The target is the single-stranded DNA-binding protein of Roseiflexus.

Target sequence: MAKDLNKVMIIGRLGKDPEMRHTPGGSPVTTFSVATGRQWKDGSGELHEETEWFNVVTWNKLAEICYEHLRKSSRVYIEGRLQTRHWEDQNGVTHYRTEVVASDMIMLDSRVPREPSHYSDEPPYHQPDHRSPARGQQAKDDFVIGDEDIPF

Starting minibinder sequence: GAEKEIEYLKGLSKNELIDMFFIITDSLEPKLKQGISPEMKQMYKEVMDALYELLKEKGDLESFLPYYEEKYNYLFNQ

Predicted starting complex, target first:
């Protein structure tokens, strides 16, 4: 059981504003659709385009965050698990509904505040420092960000 | 009780009502396994009874309503 993997990671844009609802017990849930696109050329060199839509469900605190911060066309990273339901109708035809039950969301359209001494806005401080301390010129090249995990 | 929750449902479109079905059943099933108060279980049941009737009023749900009934029986008539 703990050795299986059900993980989905997508980056895309919302097709419309998210919608928040509540269970009878009061728990918030926010749903939205995310469109992802791909392009490829076939063996003859002809360009093809495809859009895949994902139904995303978020619960509790994540639902509140998504409802507050996401809007139509917001660009997001979503990770979670797939959950597929199916049923058979009176004619014997099977119907399916697949959702991404999100465990995390990262907003990719966020603007950072301007920082006076750098090109960038005032970015968060608190990323783990995985860069070498021997980088004498990184302040200019990196548009220096504080080391804090951030305002947050 | 359930009157406030049911009134909320009356303002929803067909697709939103279908979404509510999945939201409600997803939240209820783990509560049944963990133990749920009879009062909370009755509230869920009343909301699902009303939701079923609202979906019937929307029409064109011949494939979904039998599934609804099967899930309802699983949740409440075990």
């Amino acid at each position: 059981m703990a050795k299986d993997l059900n993980k989905v990671m997508i980056i895309g844009r919302l097709g419309k504003d998210p919608e928040m609802r509540h269970t009878p017990g009061g728990s918030p849930v926010t749903t939205f659709s995310v469109a992802t696109g791909r392009q490829w050329k076939d063996g003859s060199g002809e360009l093809h385009e495809e859009t895949e839509w994902f139904n995303v469900v978020t619960w509790n605190k994540l639902a509140e965050i998504c409802y507050e911060h996401l809007r139509k066309s917001s660009r997001v990273y979503i990770e979670g698990r797939l959950q597929t339901r199916h049923w058979e109708d009176q004619n014997g035809v099977t119907h399916y509904r697949t959702e991404v039950v999100a465990s995390d969301m990262i907003m990719l359209d966020s603007r950072v505040p301007r920082e006076p001494s750098h090109y960038s806005d005032e970015p968060p401080y608190h990323q783990p420092d995985h860069r070498s301390p021997a980088r004498g010129q990184q302040a200019k090249d990196d548009f220096v960000i504080g080391d804090e995990d951030i305002p947050f | 009780g359930a009157e406030k929750e049911i009134e909320y449902l009356k303002g929803l479109s067909k697709n939103e009502l279908i979404d509510m079905f999945f939201i409600i059943t997803d939240s209820l099933e783990p509560k049944l396994k963990q133990g749920i108060s009879p009062e909370m279980k009755q509230m869920y049941k009343e909301v699902m009874d009303a939701l079923y009737e609202l979906l019937k009023e929307k029409g064109d749900l011949e494939s979904f309503l039998p599934y609804y009934e099967e899930k309802y029986n699983y949740l409440f008539n075990q």

Every structure and every effect on binding described here is a computed prediction, a plausible guess rather than a measurement.

Is predicted binding preserved in the E16Q variant? Yes, essentially, and the starting design remains the parent, the best design so far, on which the next variant is built. On the binder's second helix, Glu16 forms a salt bridge with target Arg21 but also sits near the like charge of target Glu19. Neutral Gln16 only grazes both, so the lost attraction and the relieved repulsion may roughly cancel.

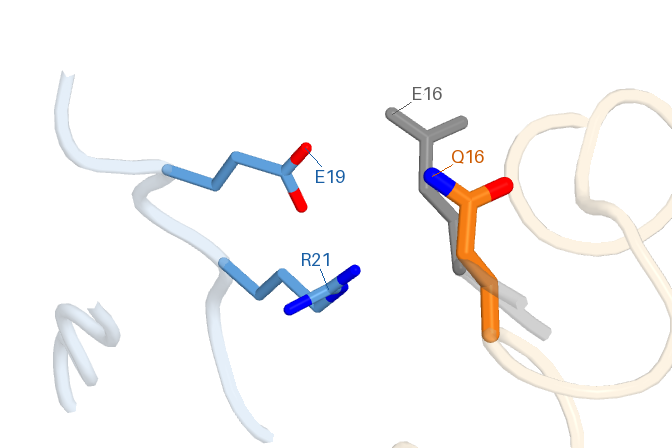
E16Q beside target Glu19 and Arg21, with the old side chain in gray, the new one in orange and target residues in blue. Only one of the repeated predictions is pictured each time, with dashes for its possible hydrogen bonds; only those that persist from model to model count as bonds in the text.

If the D26H variant were built, would it be expected to bind better than the parent? No, it would fall far short. Asp26, on the binder's second helix, rests against target Trp59 and pairs with target Arg85, despite the nearby negative charge of target Glu99. With histidine, no reliable binding arrangement emerges. A bulkier ring with no negative charge is presumably a poor partner for the arginine.

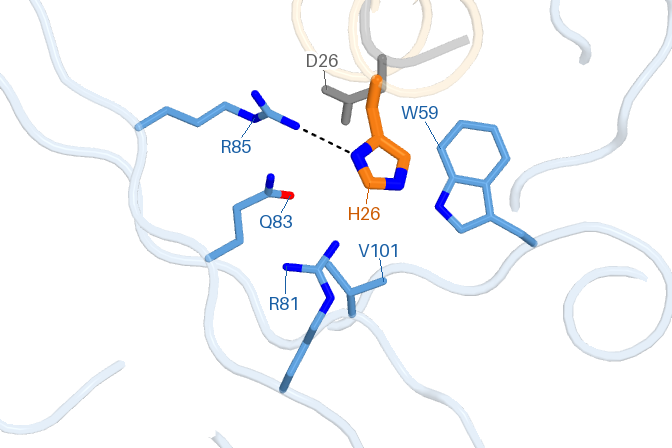
D26H among target Trp59, Arg81, Gln83, Arg85 and Val101.

Is E16I expected to enhance affinity or reduce it? To reduce it sharply. The salt bridge from binder Glu16 to target Arg21 is given up again, and this time the binder cannot be placed with confidence. Since glutamine is tolerated, lost charge alone is an unlikely cause. A greasy, branched side chain may simply suit this polar spot badly.

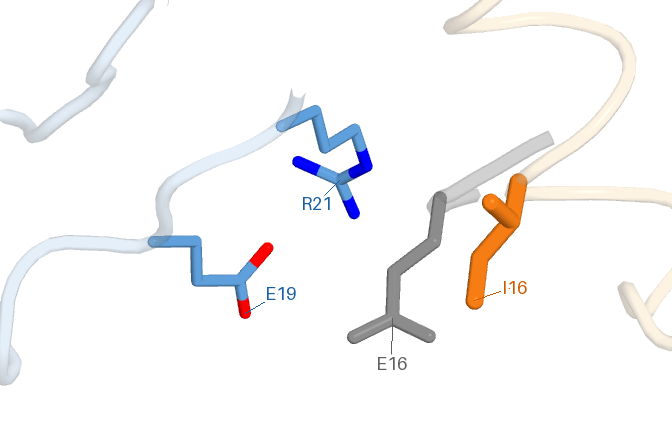
E16I near target Glu19 and Arg21.

Does predicted binding rise after D19W and S63H together? No, it falls steeply. In the parent, Asp19 on the second helix makes a salt bridge with target Arg97, and Ser63, in a loop, lies against target Asp89. The variant's position on the target is uncertain. Trading a charge pair for a large aromatic ring is a plausible cause, but the two replacements cannot be judged separately.

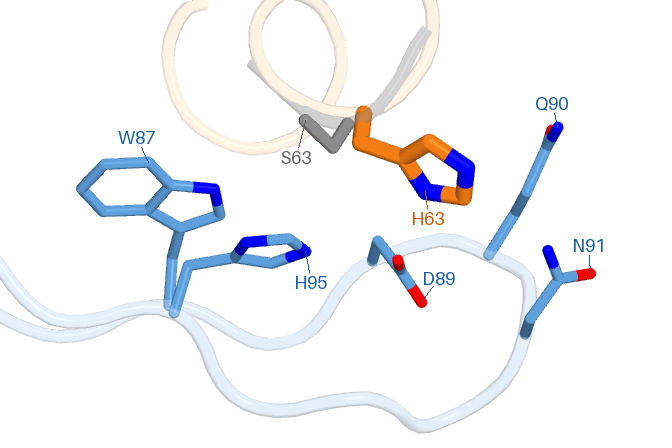
S63H, overlaid on the parent's pose, near target Trp87, Asp89, Gln90, Asn91 and His95.

Does modelled binding survive the combination of E16K and I23A? No, it is greatly reduced, and no dependable complex is predicted. Binder Lys16 would put a positive charge beside target Arg21, where the parent offers a negative one. Binder Ile23, on the same helix, nestles against target Arg21 and Val29, and alanine would leave much of that space empty. Either change could do the damage.

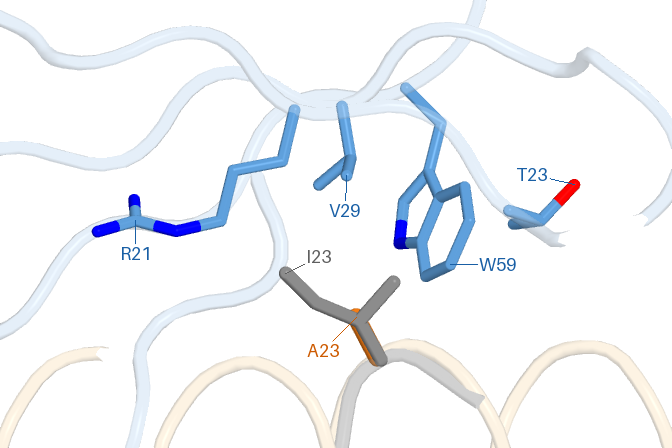
I23A, overlaid on the parent's pose, with target Arg21, Thr23, Val29 and Trp59.

Would a Y44L variant be predicted to beat the parent? No, it would trail by a wide margin. Tyr44, on the binder's third helix, presses against Pro24 in a target loop, whereas the leucine variant has no well-defined placement. Aromatic faces stack well on proline rings, and leucine, though hydrophobic, probably cannot stand in for that flat surface.

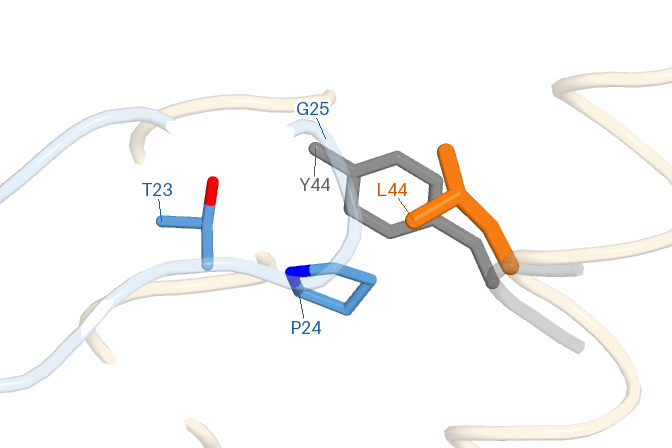
Y44L beside target Thr23, Pro24 and Gly25.

Should we expect S13N to strengthen binding or weaken it? Neither, so the parent stays. Position 13 lies in a binder loop, and neither serine nor asparagine keeps up a contact with the target. Elsewhere, binder Glu62 gains some packing against target Gln90, with no evident benefit.

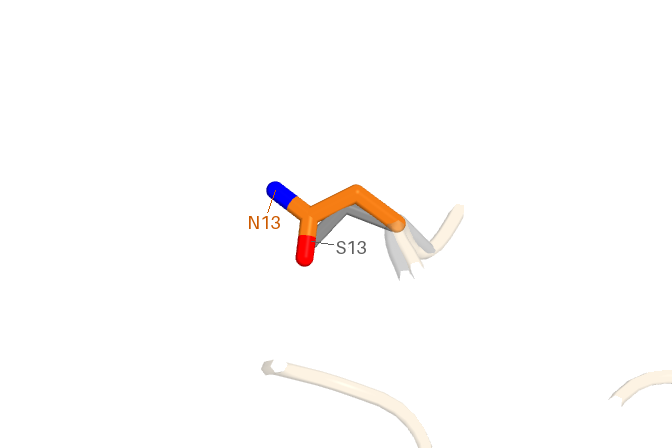
S13N, with the parent laid onto the variant's pose and no target residue close enough to draw.

Does computed binding go up with I23V? No, it goes down. Valine is just one carbon smaller than the binder's Ile23, which fits against target Arg21 and Val29, yet the docking becomes uncertain. This suggests a close fit that depends on the full reach of isoleucine.

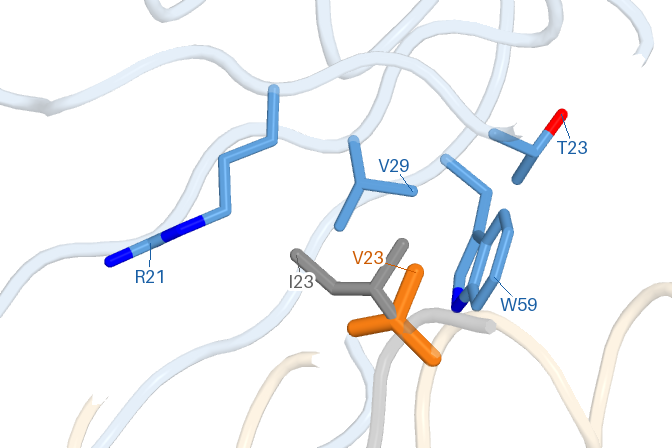
I23V with target Arg21, Thr23, Val29 and Trp59.

Is predicted binding retained with F22I and I23L? No, it is much weaker, with no convincing placement of the binder. The parent's Phe22, on the second helix, lies against target Arg85, Trp87 and Arg97. An aromatic ring can interact favorably with both tryptophan and the flat, charged ends of arginines, which isoleucine does less well. Leucine also reshapes binder position 23, so the blame cannot be assigned to either alone.

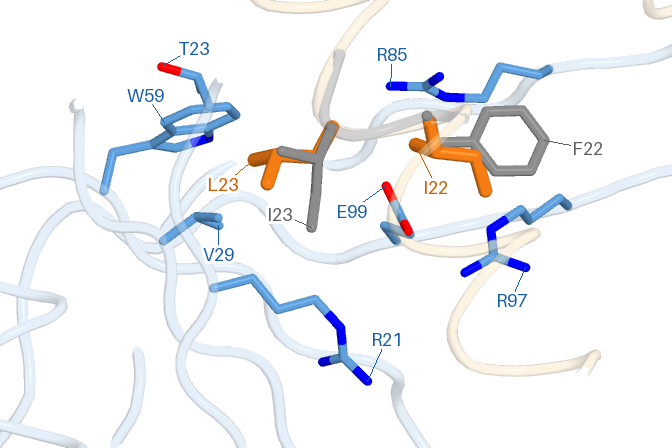
F22I and I23L, overlaid on the parent's pose, with target residues including Arg21, Val29, Arg85 and Arg97.

Suppose we made M20K: would we expect it to outdo the parent? No, we would expect it to do far worse. Met20, on the binder's second helix, lies along target Arg21, and with lysine the prediction settles on no clear complex. Methionine offers a neutral, nonpolar surface to the arginine, while lysine probably spoils that packing and adds charge repulsion.

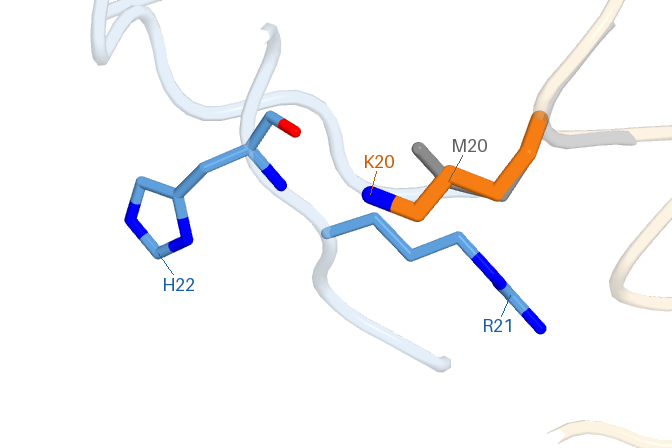
M20K, overlaid on the parent's pose, near target Arg21 and His22.

Are Y44L and Y67V together predicted to raise affinity or lower it? To lower it greatly, leaving the binder's position in doubt. Binder Tyr44 normally meets target Pro24, and Tyr67, on the binder's fourth helix, meets target Trp87. Both rings are now gone. Because Y44L is so harmful alone, we learn only that Y67V fails to rescue it.

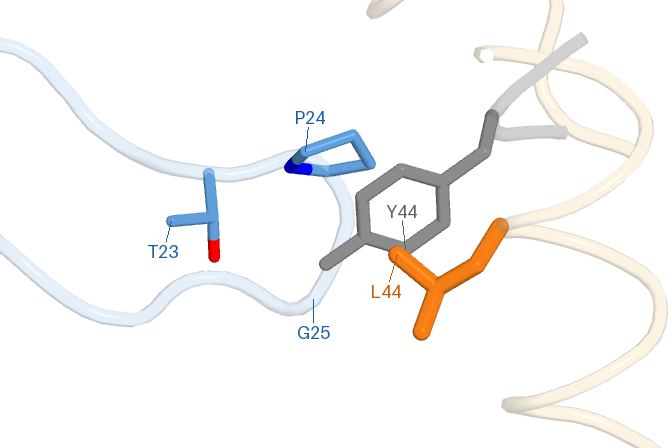
The Y44L replacement of this pair, beside target Thr23, Pro24 and Gly25.

Does modelled binding increase after F22V and I23E? No, it drops a long way, and the new contacts cannot be read reliably. The binder loses the ring that lies among target Arg85, Trp87 and Arg97, along with the isoleucine touching target Arg21 and Val29. Glutamate might seem a good partner for Arg21, but burying a charge near valine is likely costly. The two effects remain entangled.

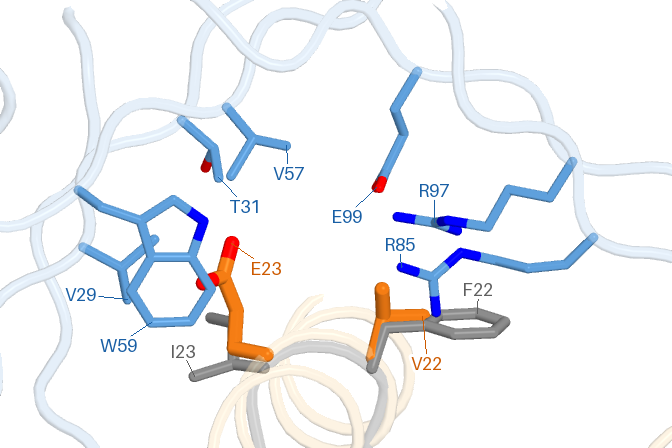
F22V and I23E, overlaid on the parent's pose, with target residues including Val29, Trp59, Arg85 and Arg97.

Does predicted binding hold up in the E5K variant? No, it is reduced. Glu5, on the binder's first helix, only brushes target Pro24, yet the lysine variant cannot be docked with assurance. So faint a contact does not explain the loss.

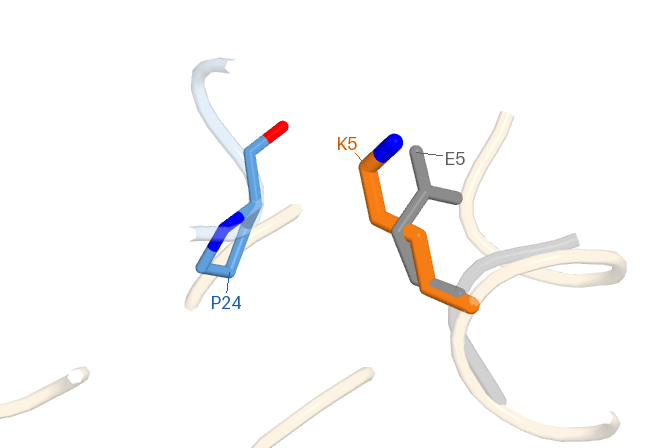
E5K, overlaid on the parent's pose, near target Pro24.

Would a variant carrying E5Y and N15D be expected to bind better than the parent? Yes, far better, and it becomes the new parent. Where Glu5 hardly reaches the target, binder Tyr5 packs against target Thr23 and Pro24 and hydrogen-bonds to the backbone of target His22. Position 15, on the binder's second helix, has no lasting contact before or after. Meanwhile, binder Tyr8 gains a hydrogen bond to target Arg21, and binder Glu16 no longer rests on that arginine or crowds target Glu19. Tyrosine, offering both a ring and a hydroxyl to this stretch, looks the likelier source of the gain, but no variant separates it from N15D.

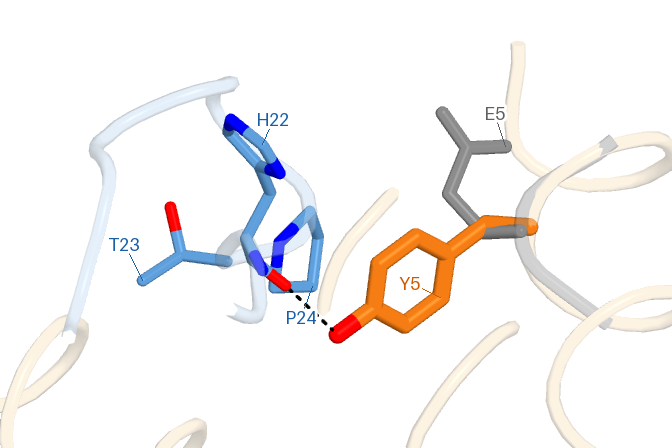
E5Y with target His22, Thr23 and Pro24.

Is P30M expected to help affinity or hurt it? To help it, so Met30 joins Tyr5 and Asp15 in the parent. Neither proline nor methionine shows a steady target contact in this comparison, and the hydrogen bond from binder Tyr8 to target Arg21 disappears, so the contacts do not account for the gain. Proline cannot donate a backbone hydrogen bond, and removing it may steady the binder's second helix.

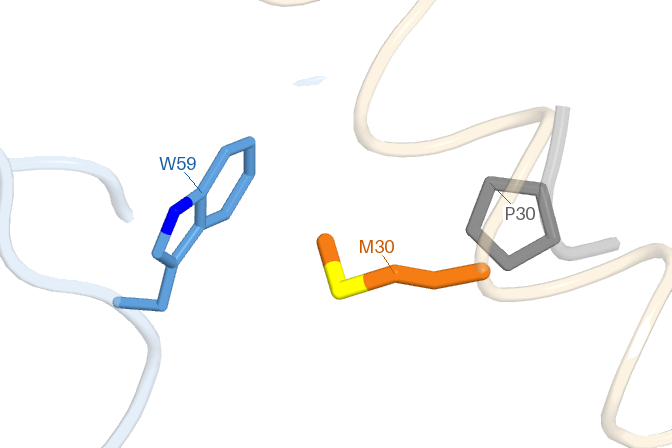
P30M near target Trp59.

Does computed binding climb after K31L? Yes, it does, and this replacement is carried forward too. Position 31, also on the binder's second helix, makes no consistent contact with the target as lysine or as leucine. Leucine might support the helix or the binder's internal packing, but that is conjecture.

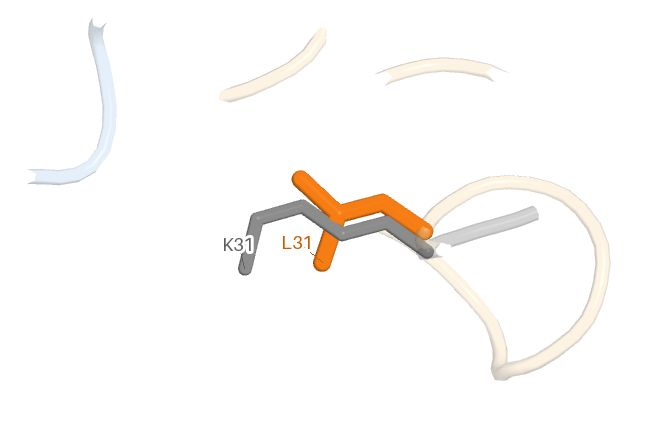
K31L, with no target residue close enough to draw.

Is predicted binding maintained with I18N and D26E? No, it is reduced, and the parent stands. On the binder's second helix, Ile18 grazes target Arg97, while Asn18 makes no regular contact. Binder Glu26 keeps the packing with target Trp59 and the salt bridge to target Arg85, and even adds packing on Arg85 and a hydrogen bond to target Gln83. However, binder Ser63 loses its contact with target Asp89. The longer acid may shift the binder, or asparagine may weaken the helix. Either way, added contacts at one site do not guarantee a better design.

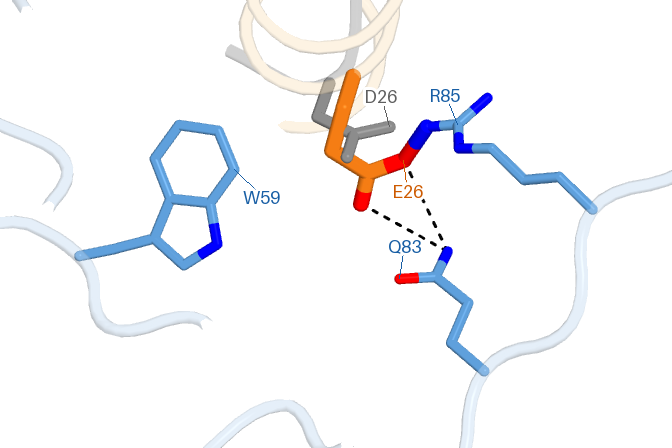
D26E with target Trp59, Gln83 and Arg85.

If M20Q were built, would it be predicted to surpass the parent? No, it would fall well behind, a large loss. Binder Met20 packs against target Arg21, which Gln20 scarcely touches. Binder Tyr5 also loses its hydrogen bond to target His22, and binder Ile23 parts from target Val29. Since neutral glutamine fails as lysine does, repulsion cannot be the whole story. Methionine's nonpolar packing seems to hold the neighboring contacts in place.

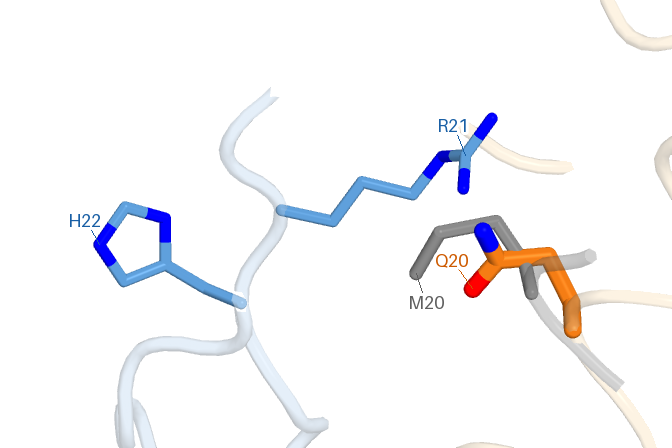
M20Q beside target Arg21 and His22.

Should M43V be expected to enhance affinity or reduce it? Neither, and the parent is kept. Met43, on the binder's third helix, rests against target Pro24, and the shorter valine makes only glancing contact. That packing appears dispensable, perhaps because other binder side chains still surround the proline.

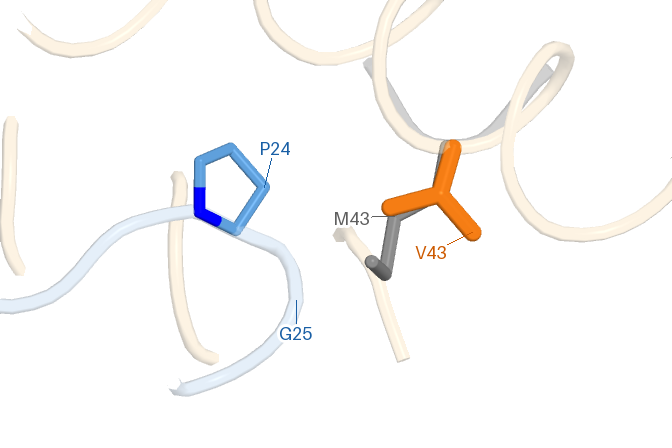
M43V near target Pro24 and Gly25.

The best design overall carries E5Y, N15D, P30M and K31L. It is predicted to bind far better than the starting design, and its interface is modelled with confidence.

Final sequence: GAEKYIEYLKGLSKDELIDMFFIITDSLEMLLKQGISPEMKQMYKEVMDALYELLKEKGDLESFLPYYEEKYNYLFNQ

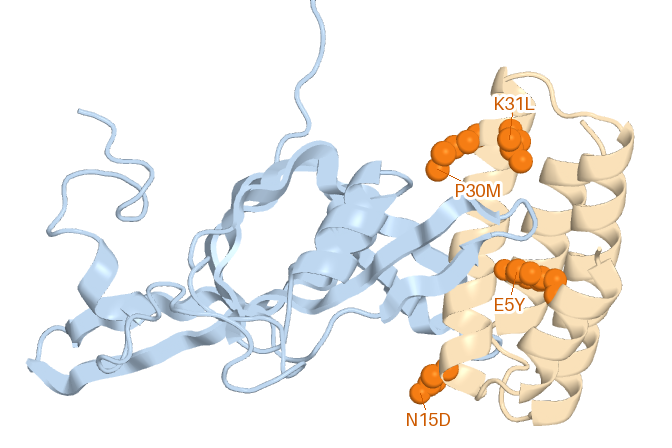
The whole final complex, with the target in pale blue, the binder in pale orange and the side chains that differ from the start as orange spheres.

What, then, does this target want from a binder? Around target Pro24, the predictions favor aromatic and nonpolar side chains. Binder Tyr44 and Tyr5 supply the rings, with Tyr5 also bonding to the backbone of target His22, although its benefit is seen only alongside Asp15. Binder Ile24, Met43 and Val47 complete the cluster, and position 43 tolerates valine.

Along the binder's second helix, the predictions favor well-fitted nonpolar residues, Met20 and Ile23, against target Arg21, with Ile23 also reaching target Val29. They favor keeping an aromatic ring at binder position 22, among target Arg85, Trp87 and Arg97, and aspartates at binder positions 19 and 26, paired with target Arg97 and Arg85 respectively. The evidence for positions 19 and 22 comes only from double replacements. Methionine and leucine are preferred at binder positions 30 and 31, possibly for the helix's own sake, though Met30 does lie against target Trp59 in the final complex.

The predictions argue against a polar or charged side chain at binder position 20, a smaller one at 23, histidine at 26, isoleucine at 16, lysine at 5, and the loss of the ring at 44.